Q: The target is a DUF3055 family protein from Bacillales: MEKYIVLTNKDTFQTVLENEGLEPVETYHFYFFDKLKSKYTIAKVLDDSIKIQLFEEYEGKEYVNHIGVKFFETFGTIEAAREELNEIVKASGNSEDSQHSKLVKSEDVAV

The starting antibody Fv, numbered sequentially along each chain, is: VH: QVQLQESGPGLVKPSQTLSLTCSFSGFSIDTINVAVGWIRQPSGKGLEWLAYIDLFDKVAYNPSLKSRLTISKDTSKNQVSLKITSVTAADTAVYFCARSKYQVINYWGQGTLVTVSS VL: DIQMTQSTSSLSASVGDRVTITCRASQRIGNAVAWYQQKPGKAVKLLIYYANNLQSGVPSRFSGSGSGTDYTLTISSLQQEDFATYFCQQFYTLPYTFGQGTKLEIK

Predicted structure:
């Protein structure tokens, strides 16, 4: 059974993508008004026993955590993981701000 | 099926501590990008966000009430609790718990009325 | 704190009408706006997130629009079950704040 998770990287929240137990598969860049706001990496879980390192900034302080795969929402298919990303991103519409909110697949995985 | 249900005392005397519990199912609070929080609504008035807590026990409080609020979780019971100290009549409201995912509140409980009265 | 203002507290309309409810933020909020429906005795329901994204399971007659500081919720053909109070909410920065609500009455 395949298992995928979505890893988030943004200004105040960074997930370390380099992990032998993870295979990054696709990376998406979220832009708002042509500024990069966040990156989302769909990764295949190769080893359920791994810990994933996270950095978070909150109230001016940096926190470092190592958490297991069980703390991530998991998806059985890459299509399900992609659908999760669509819930984050503005759906199509014909408003001025909708032209400036987009999720763009990166040519380089994990970049 | 994400579901959340609030429980509370119904009636609390002024100056006492109000304790609320949110019991939920269909998700784990120990999930990245998920948080559970509290919102209240005084009778006939608007909604006021109070607090949330995430998997790392990182909390955020509404600054206007921060000194009186404590939020905590019990992952083994799928519960999140809120305490409000030194309550007054102004704390009379319907209290909602809610789940957020990627900062969007996407599921709410039905709410529980708490009345602060002598 | 970011103030969210719904200038209309109550609105009357008939089944089949097109209804628009407006919300103004005290500063630009980057489309980090959600719209909620509240009915007595029921859990509050998310309708729209990020200004114009329809939540799964919400009827397509609901739509959202707007940018900058001005946002709207539209019901294209009002149904009997749409009698409710509608709130906008910003999630751009903490504390999260809500509009005062617009009660939609169906006549």
């Amino acid at each position: 059974m395949e298992k995928y998770i979505v890893l988030t990287n943004k200004d105040t929240f960074q997930t370390v993508l380099e992990n032998e137990g993870l295979e990054p598969v696709e990376t998406y860049h979220f832009y708002f008004f042509d500024k990069l706001k966040s990156k989302y990496t769909i990764a295949k879980v190769l080893d359920d026993s791994i810990k994933i390192q996270l950095f978070e900034e909150y109230e001016g302080k940096e926190y470092v955590n190592h958490i297991g795969v069980k703390f991530f929402e998991t998806f059985g298919t890459i299509e399900a993981a992609r659908e999760e990303l669509n819930e984050i991103v503005k759906a199509s519409g014909n408003s001025e701000d909708s032209q400036h909110s987009k999720l763009v697949k990166s040519e380089d995985v994990a970049v | 099926q994400v579901q959340l249900q609030e429980s509370g005392p119904g009636l609390v005397k002024p100056s006492q501590t109000l304790s609320l519990t949110c019991s939920f199912s269909g998700f784990s609070i120990d999930t990245i990008n998920v948080a559970v929080g509290w919102i209240r609504q005084p009778s006939g008035k608007g909604l006021e966000w109070l607090a949330y807590i995430d998997l790392f026990d990182k909390v955020a409080y509404n600054p206007s009430l921060k000194s009186r609020l404590t939020i905590s979780k019990d992952t083994s019971k799928n519960q999140v609790s809120l305490k409000i100290t030194s309550v007054t009549a102004a704390d009379t409201a319907v209290y909602f718990c809610a789940r957020s995912k990627y900062q969007v509140i996407n599921y709410w409980g039905q709410g529980t009325l708490v009345t602060v009265s002598s | 704190d970011i103030q969210m203002t719904q200038s209309t507290s109550s609105l009357s309309a008939s089944v089949g009408d097109r209804v628009t409810i407006t919300c103004r933020a005290s500063q630009r909020i980057g489309n980090a706006v959600a719209w909620y429906q509240q009915k007595p005795g029921k859990a509050v329901k998310l309708l729209i997130y990020y200004a114009n994204n329809l939540q799964s399971g919400v009827p397509s007659r609901f739509s959202g629009s707007g940018s900058g500081t001005d946002y709207t919720l539209t019901i294209s053909s009002l149904q009997q079950e749409d009698f409710a109070t509608y709130f906008c909410q910003q999630f751009y920065t903490l504390p999260y704040t809500f509009g005062q609500g617009t009660k939609l009455e169906i006549k």

A: All structures and binding effects discussed here are computed, not measured.

Q: Could you help me understand how heavy F56L with light Y49H affects recognition of the target?

A: Predicted recognition improves. In CDR-H2, the smaller Leu56 keeps target Asn65 and Ile67 but gives up Leu54. Light His49, in the framework, keeps the hydrogen bond to target Glu87's backbone while its packing moves to Ile88, and light Asn52 gains hydrogen bonds to target Ser92. Either substitution could be responsible. This mutant becomes the parent, the base for further changes until something outranks it.

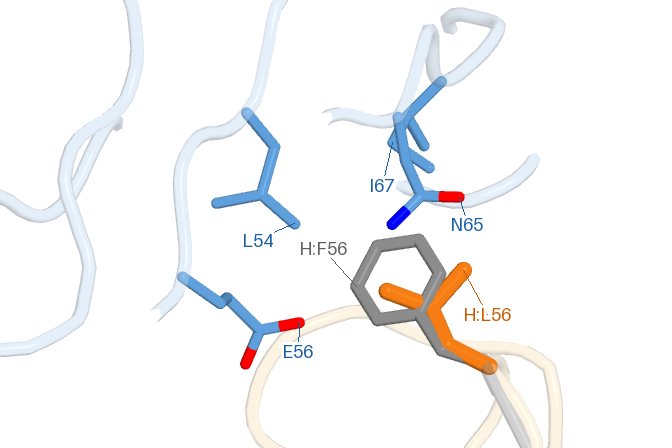
Heavy F56L is shown with the old side chain gray, the new one orange, and target Leu54, Glu56, Asn65 and Ile67 blue. The close-ups each come from a single predicted structure, whose polar contacts are dashed; the text follows the consensus of the predictions, so the two can differ.

Q: How would you describe the impact of heavy I32L and L55F on binding?

A: Strongly negative, by prediction. In the parent, Ile32 of CDR-H1 nestles against target Phe13, Ile67 and Phe72, while heavy Leu55 rests on target Phe71. The mutant cannot be placed reliably, perhaps because this hydrophobic patch is sensitive to side-chain shape.

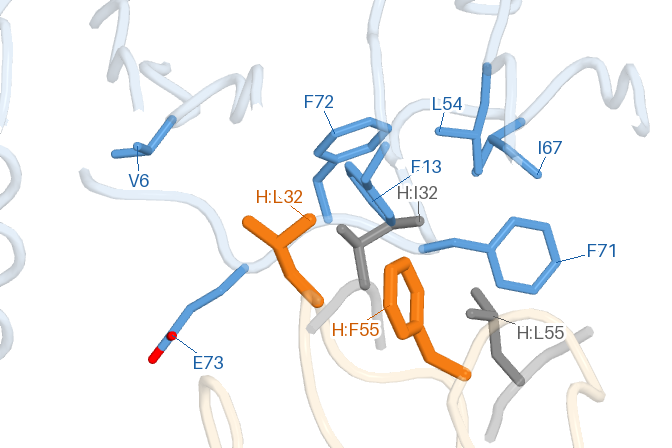
Heavy I32L and L55F are overlaid on the parent's pose near target Phe13, Ile67, Phe71 and Phe72.

Q: Evaluate the effect of heavy D30S and I32L on affinity.

A: Predicted affinity falls sharply, with no dependable pose. The parent holds target Phe71 through packing by heavy Asp30 and a backbone hydrogen bond from Ile32. I32L is shared with the previous mutant, which casts suspicion on leucine's different branching without isolating it.

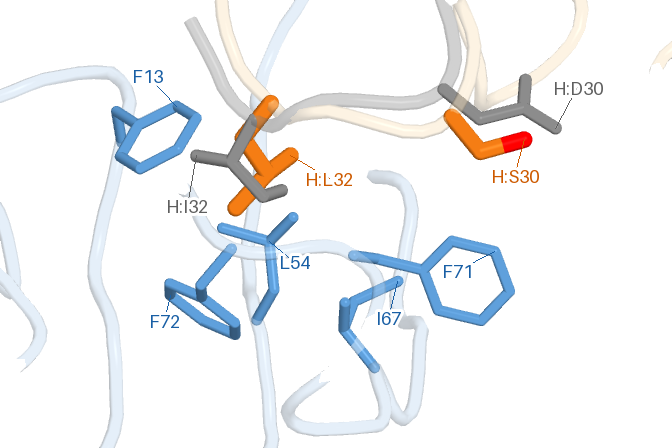
Heavy D30S and I32L appear with target Phe13, Ile67, Phe71 and Phe72.

Q: What do light N53Y and S56D do to recognition?

A: Modelled recognition suffers badly. In the parent's CDR-L2, Asn53 lies against target Lys90 and bonds to the Ala91 backbone, while light Ser56 only grazes target Glu87 and Lys90. The mutant's placement is uncertain, so the cost could come from bulk, charge or both.

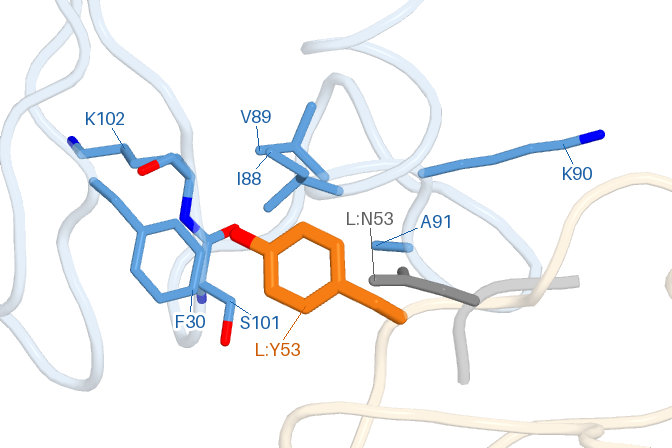
Light N53Y appears with target Phe30, Lys90 and Ala91.

Q: What is the impact of heavy K58R on binding?

A: Very negative in this parent, the prediction says. Lys58 in CDR-H2 forms a salt bridge with target Glu56 and leans on target Tyr58. Arginine keeps the charge, yet no reliable pose emerges, and the contacts do not explain why.

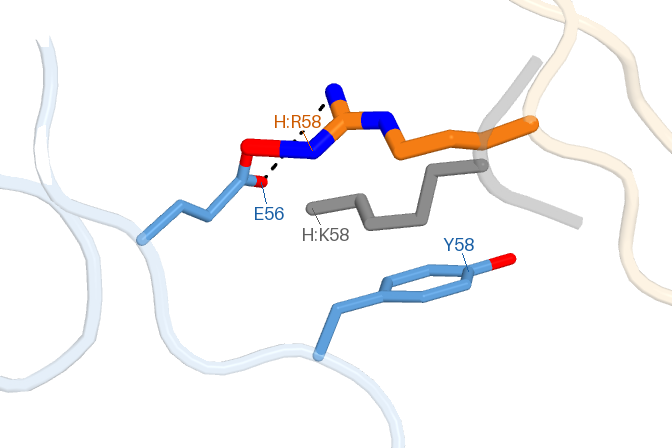
Heavy K58R appears with target Glu56 and Tyr58.

Q: Evaluate affinity when heavy K58R comes with light N52S.

A: Computed affinity drops steeply, again without a settled pose. Light Asn52 bonds to target Ser92 in the parent, but K58R alone already does great harm, so the serine's part is unclear.

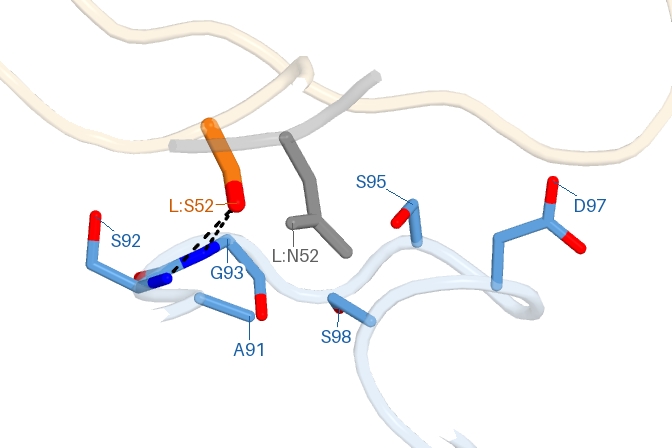
Light N52S appears with target Ala91, Ser92 and Asp97.

Q: How is recognition affected by heavy K58Y and light N31W?

A: It is predicted to suffer. The tyrosine contacts target Glu56, Tyr58 and Tyr63 and bonds to Asn65, but forfeits the salt bridge. In CDR-L1, Trp31 extends from target Phe32 to Phe33 and His100, while light Asn53 loses its bond to target Ala91. Extra aromatic packing apparently fails to repay the lost polar interactions.

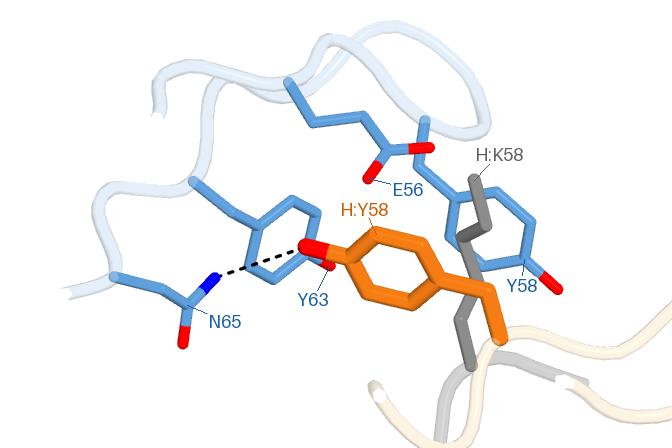
Heavy K58Y appears with target Glu56, Tyr58, Tyr63 and Asn65.

Q: How would you describe binding with heavy Y102F and light N52S?

A: Much weaker, as modelled. The parent's Tyr102, in CDR-H3, sits against target Tyr40 and Ile88, and light Asn52 bonds to target Ser92. Without a trustworthy pose, it is unclear whether the missing tyrosine hydroxyl or the shorter serine matters more.

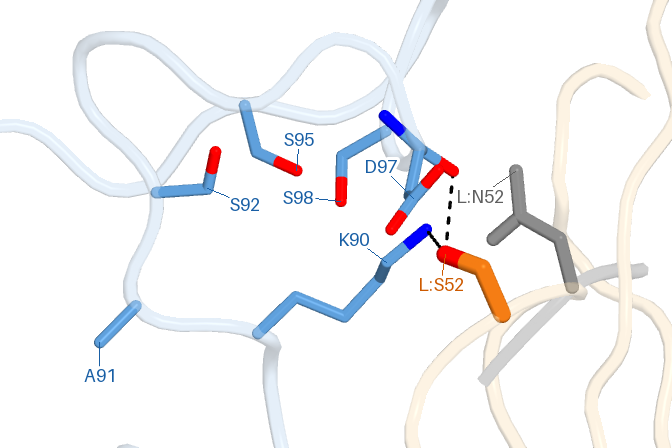
Light N52S is shown near target Lys90, Ser92 and Asp97.

Q: Evaluate the effect of heavy D54R on affinity.

A: Predicted affinity increases. Asp54 in CDR-H2 puts a negative charge beside target Glu56, whereas arginine forms a salt bridge with it. Turning repulsion into attraction seems to outweigh the loss of light Asn52's bonds to target Ser92. D54R joins the parent.

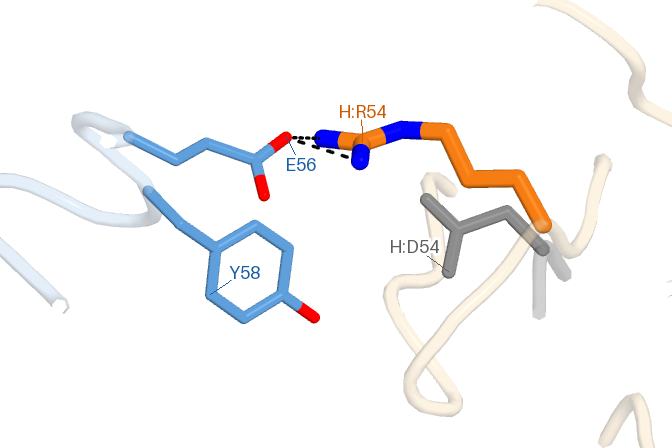
Heavy D54R appears with target Glu56 and Tyr58.

Q: I wonder how the reversions heavy L56F and light H49Y affect recognition.

A: Predicted recognition suffers greatly. Heavy Phe56 adds target Ile67 to its Asn65 contact. Light Tyr49 concentrates on target Glu87, giving up histidine's packing and backbone bond with Ile88. The light chain also loses contacts with target Asp97 and Phe33, so its looser grip may contribute.

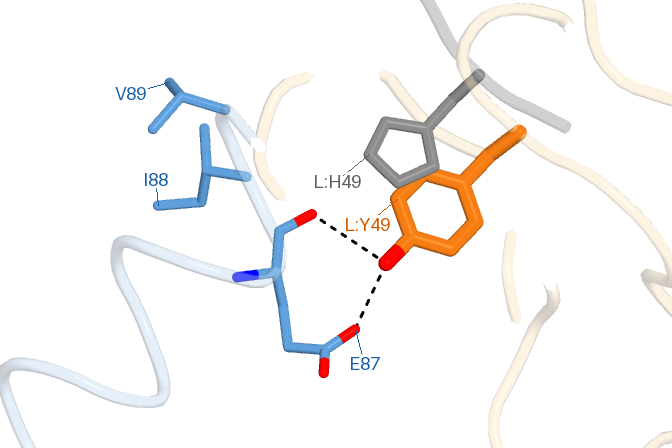
Light H49Y appears with target Glu87, Ile88 and Val89.

Q: And the impact of light H49Y alone?

A: Negative in the prediction, though less severe. Tyrosine touches target Glu87 and Ile88 but lacks histidine's bond to the Ile88 backbone, and light Ser67 leaves target Phe33. The milder loss suggests that heavy Phe56 adds harm of its own in the previous pair.

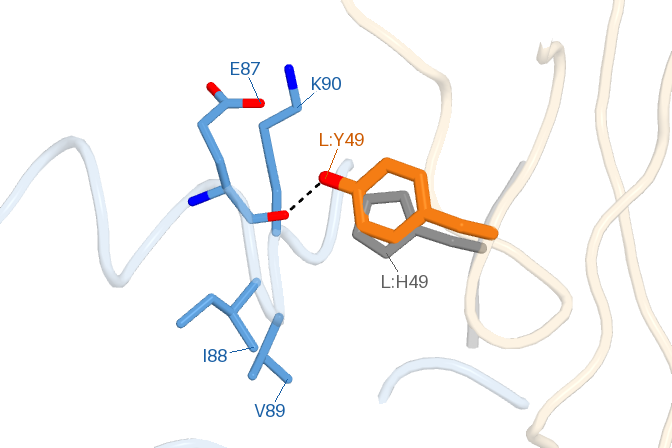
Light H49Y is shown beside target Glu87, Ile88, Val89 and Lys90.

Q: Evaluate what heavy I32A does to affinity.

A: Computed affinity decreases. Alanine keeps the backbone bond with target Phe71 and contact with Phe72, but no longer reaches Phe13. The pose shifts and light-chain contacts rearrange. A methyl group is probably too small to fill this hydrophobic site.

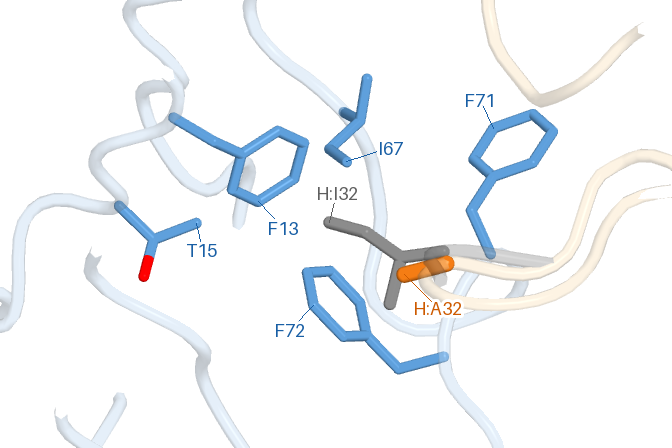
Heavy I32A appears with target Phe13, Phe71 and Phe72.

Q: What happens to recognition with heavy K58V and light N53L?

A: It is expected to suffer. Light Leu53 spreads beyond target Lys90 to Phe30, Val89, Ala91 and Ser101. The short valine keeps target Tyr58 but loses Tyr63, and neighbouring heavy Val59 loses its backbone hydrogen bond to target Tyr58. Those CDR-H2 losses may outweigh the new packing.

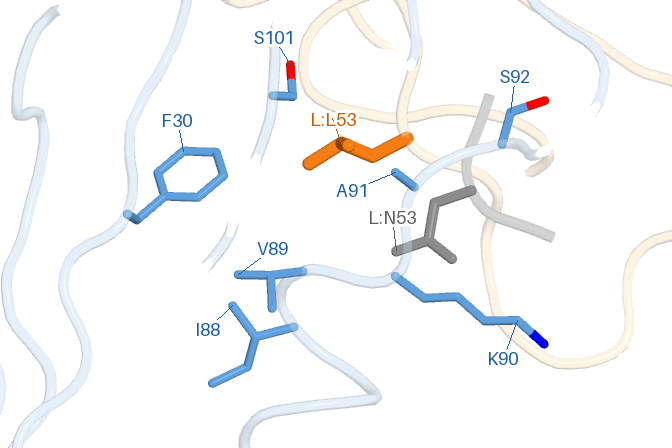
Light N53L appears with target Phe30, Val89, Lys90, Ala91 and Ser101.

Q: How would you describe the impact of heavy D30L and D57N?

A: Strongly negative for predicted binding. Heavy position 30 loses target Phe71, while heavy position 57 has no lasting contact before or after. The binder shifts, losing contacts with target Thr8, Tyr40 and Asp97. Each substitution removes a negative charge, and their effects cannot be separated.

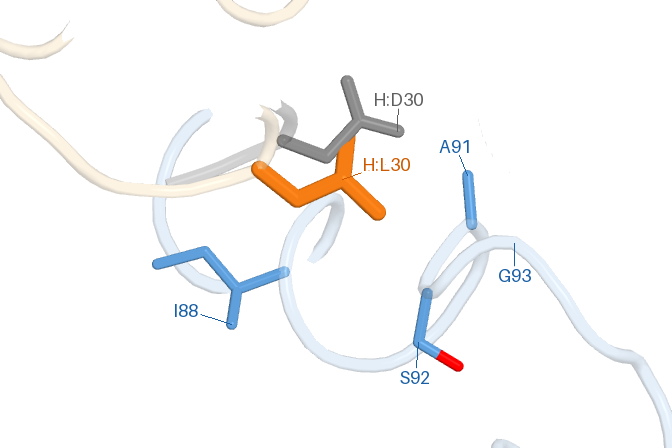
Heavy D30L is shown with the parent overlaid on the new pose, near target Ile88, Ala91, Ser92 and Gly93.

Q: Evaluate the effect of heavy R54H and Y102I on affinity.

A: Modelled affinity plunges, and no convincing pose is found. Mostly neutral histidine is unlikely to replace arginine's salt bridge to target Glu56, and isoleucine may fit target Tyr40 and Ile88 less well than a flat ring. Either could be responsible.

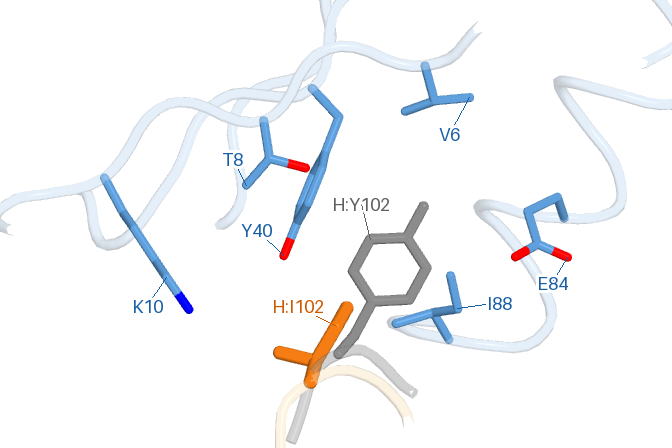
Heavy Y102I is overlaid on the parent's pose near target Tyr40, Glu84 and Ile88.

Q: Could you explain how heavy K58R with light H49Y affects recognition?

A: Predicted recognition improves. Arginine keeps lysine's contacts with target Tyr58 and Tyr63 and adds a salt bridge to Glu56. The pose shifts: light Tyr49 bonds to the target backbone at Asn86 instead of Glu87 and Ile88, heavy Tyr102 bonds to target Glu84, and some light-chain contacts disappear. Since H49Y alone hurts this parent, arginine probably drives the gain. Its earlier harm, alongside heavy Asp54 and light His49, suggests that context matters. Both substitutions enter the parent.

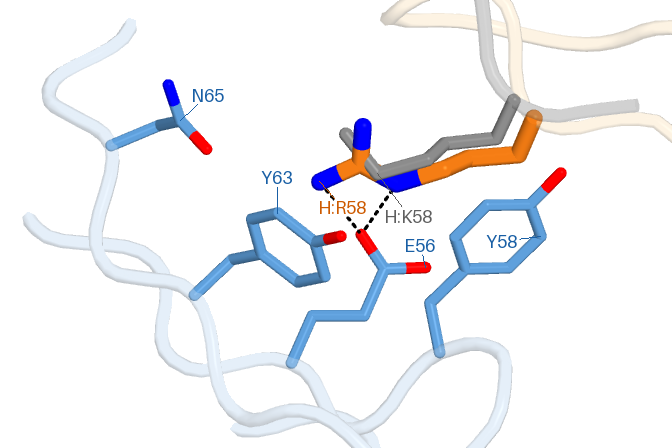
Heavy K58R appears with target Glu56, Tyr58, Tyr63 and Asn65.

Q: What is the impact of heavy L56F and light F91Y on binding?

A: Negative, by prediction. Heavy Phe56 reaches target Leu54 and Ile67 as well as Asn65, while light position 91, in CDR-L3, makes no consistent contact either way. The binder moves, costing heavy Tyr102 its packing with target Tyr40 and Glu87, and light Tyr49 its backbone bond. The bulkier Phe56 may be the cause, though it is not isolated here.

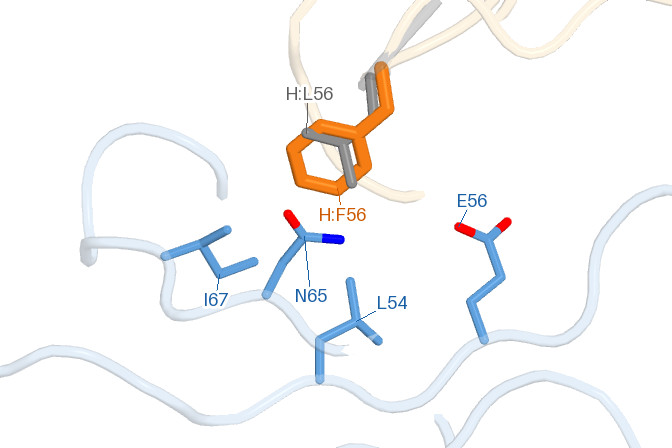
Heavy L56F appears with target Leu54, Asn65 and Ile67.

Q: Which design ranks highest overall?

A: The one carrying heavy D54R, F56L and K58R, with light position 49 back at tyrosine. Its predicted binding is far better than the start's, and its interface is confidently modelled: VH: QVQLQESGPGLVKPSQTLSLTCSFSGFSIDTINVAVGWIRQPSGKGLEWLAYIRLLDRVAYNPSLKSRLTISKDTSKNQVSLKITSVTAADTAVYFCARSKYQVINYWGQGTLVTVSS VL: DIQMTQSTSSLSASVGDRVTITCRASQRIGNAVAWYQQKPGKAVKLLIYYANNLQSGVPSRFSGSGSGTDYTLTISSLQQEDFATYFCQQFYTLPYTFGQGTKLEIK

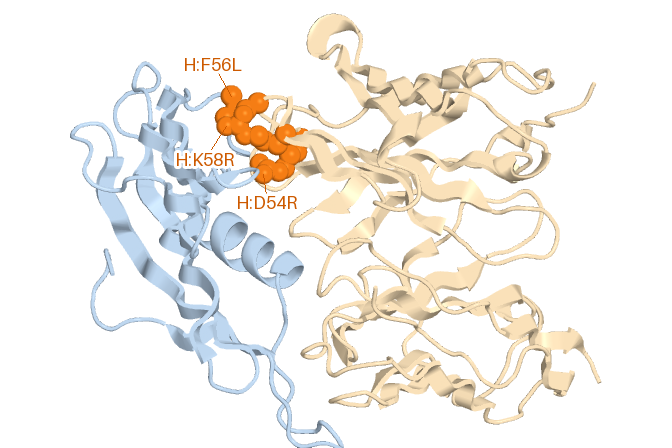
The final complex shows the target in pale blue, the binder in pale orange, and side chains that differ from the start as orange spheres.

Q: What does this target want from a binder?

A: The predictions favor positive charge facing target Glu56, from heavy Arg54 and, in the final combination, Arg58. They favor heavy Ile32 against target Phe13, Ile67 and Phe72, heavy Asp30 and Leu55 on target Phe71, and leucine over phenylalanine at heavy 56. In CDR-H3, the best design keeps Lys101 paired with target Glu73, Glu84 and Glu87, and Tyr102 against target Tyr40 and Ile88. Light Tyr50 covers the hydrophobic surface around target Phe30 and Phe32, while light Tyr49 and Asn53 hydrogen-bond to the target backbone.

They disfavor an acid at heavy 54 and a tiny side chain at heavy 32. Leucine at heavy 32, uncharged residues at heavy 58 and replacements for heavy Tyr102 also look risky, though that evidence comes from paired substitutions. Extra hydrophobic contact appears to be a poor trade when it costs salt bridges or backbone hydrogen bonds.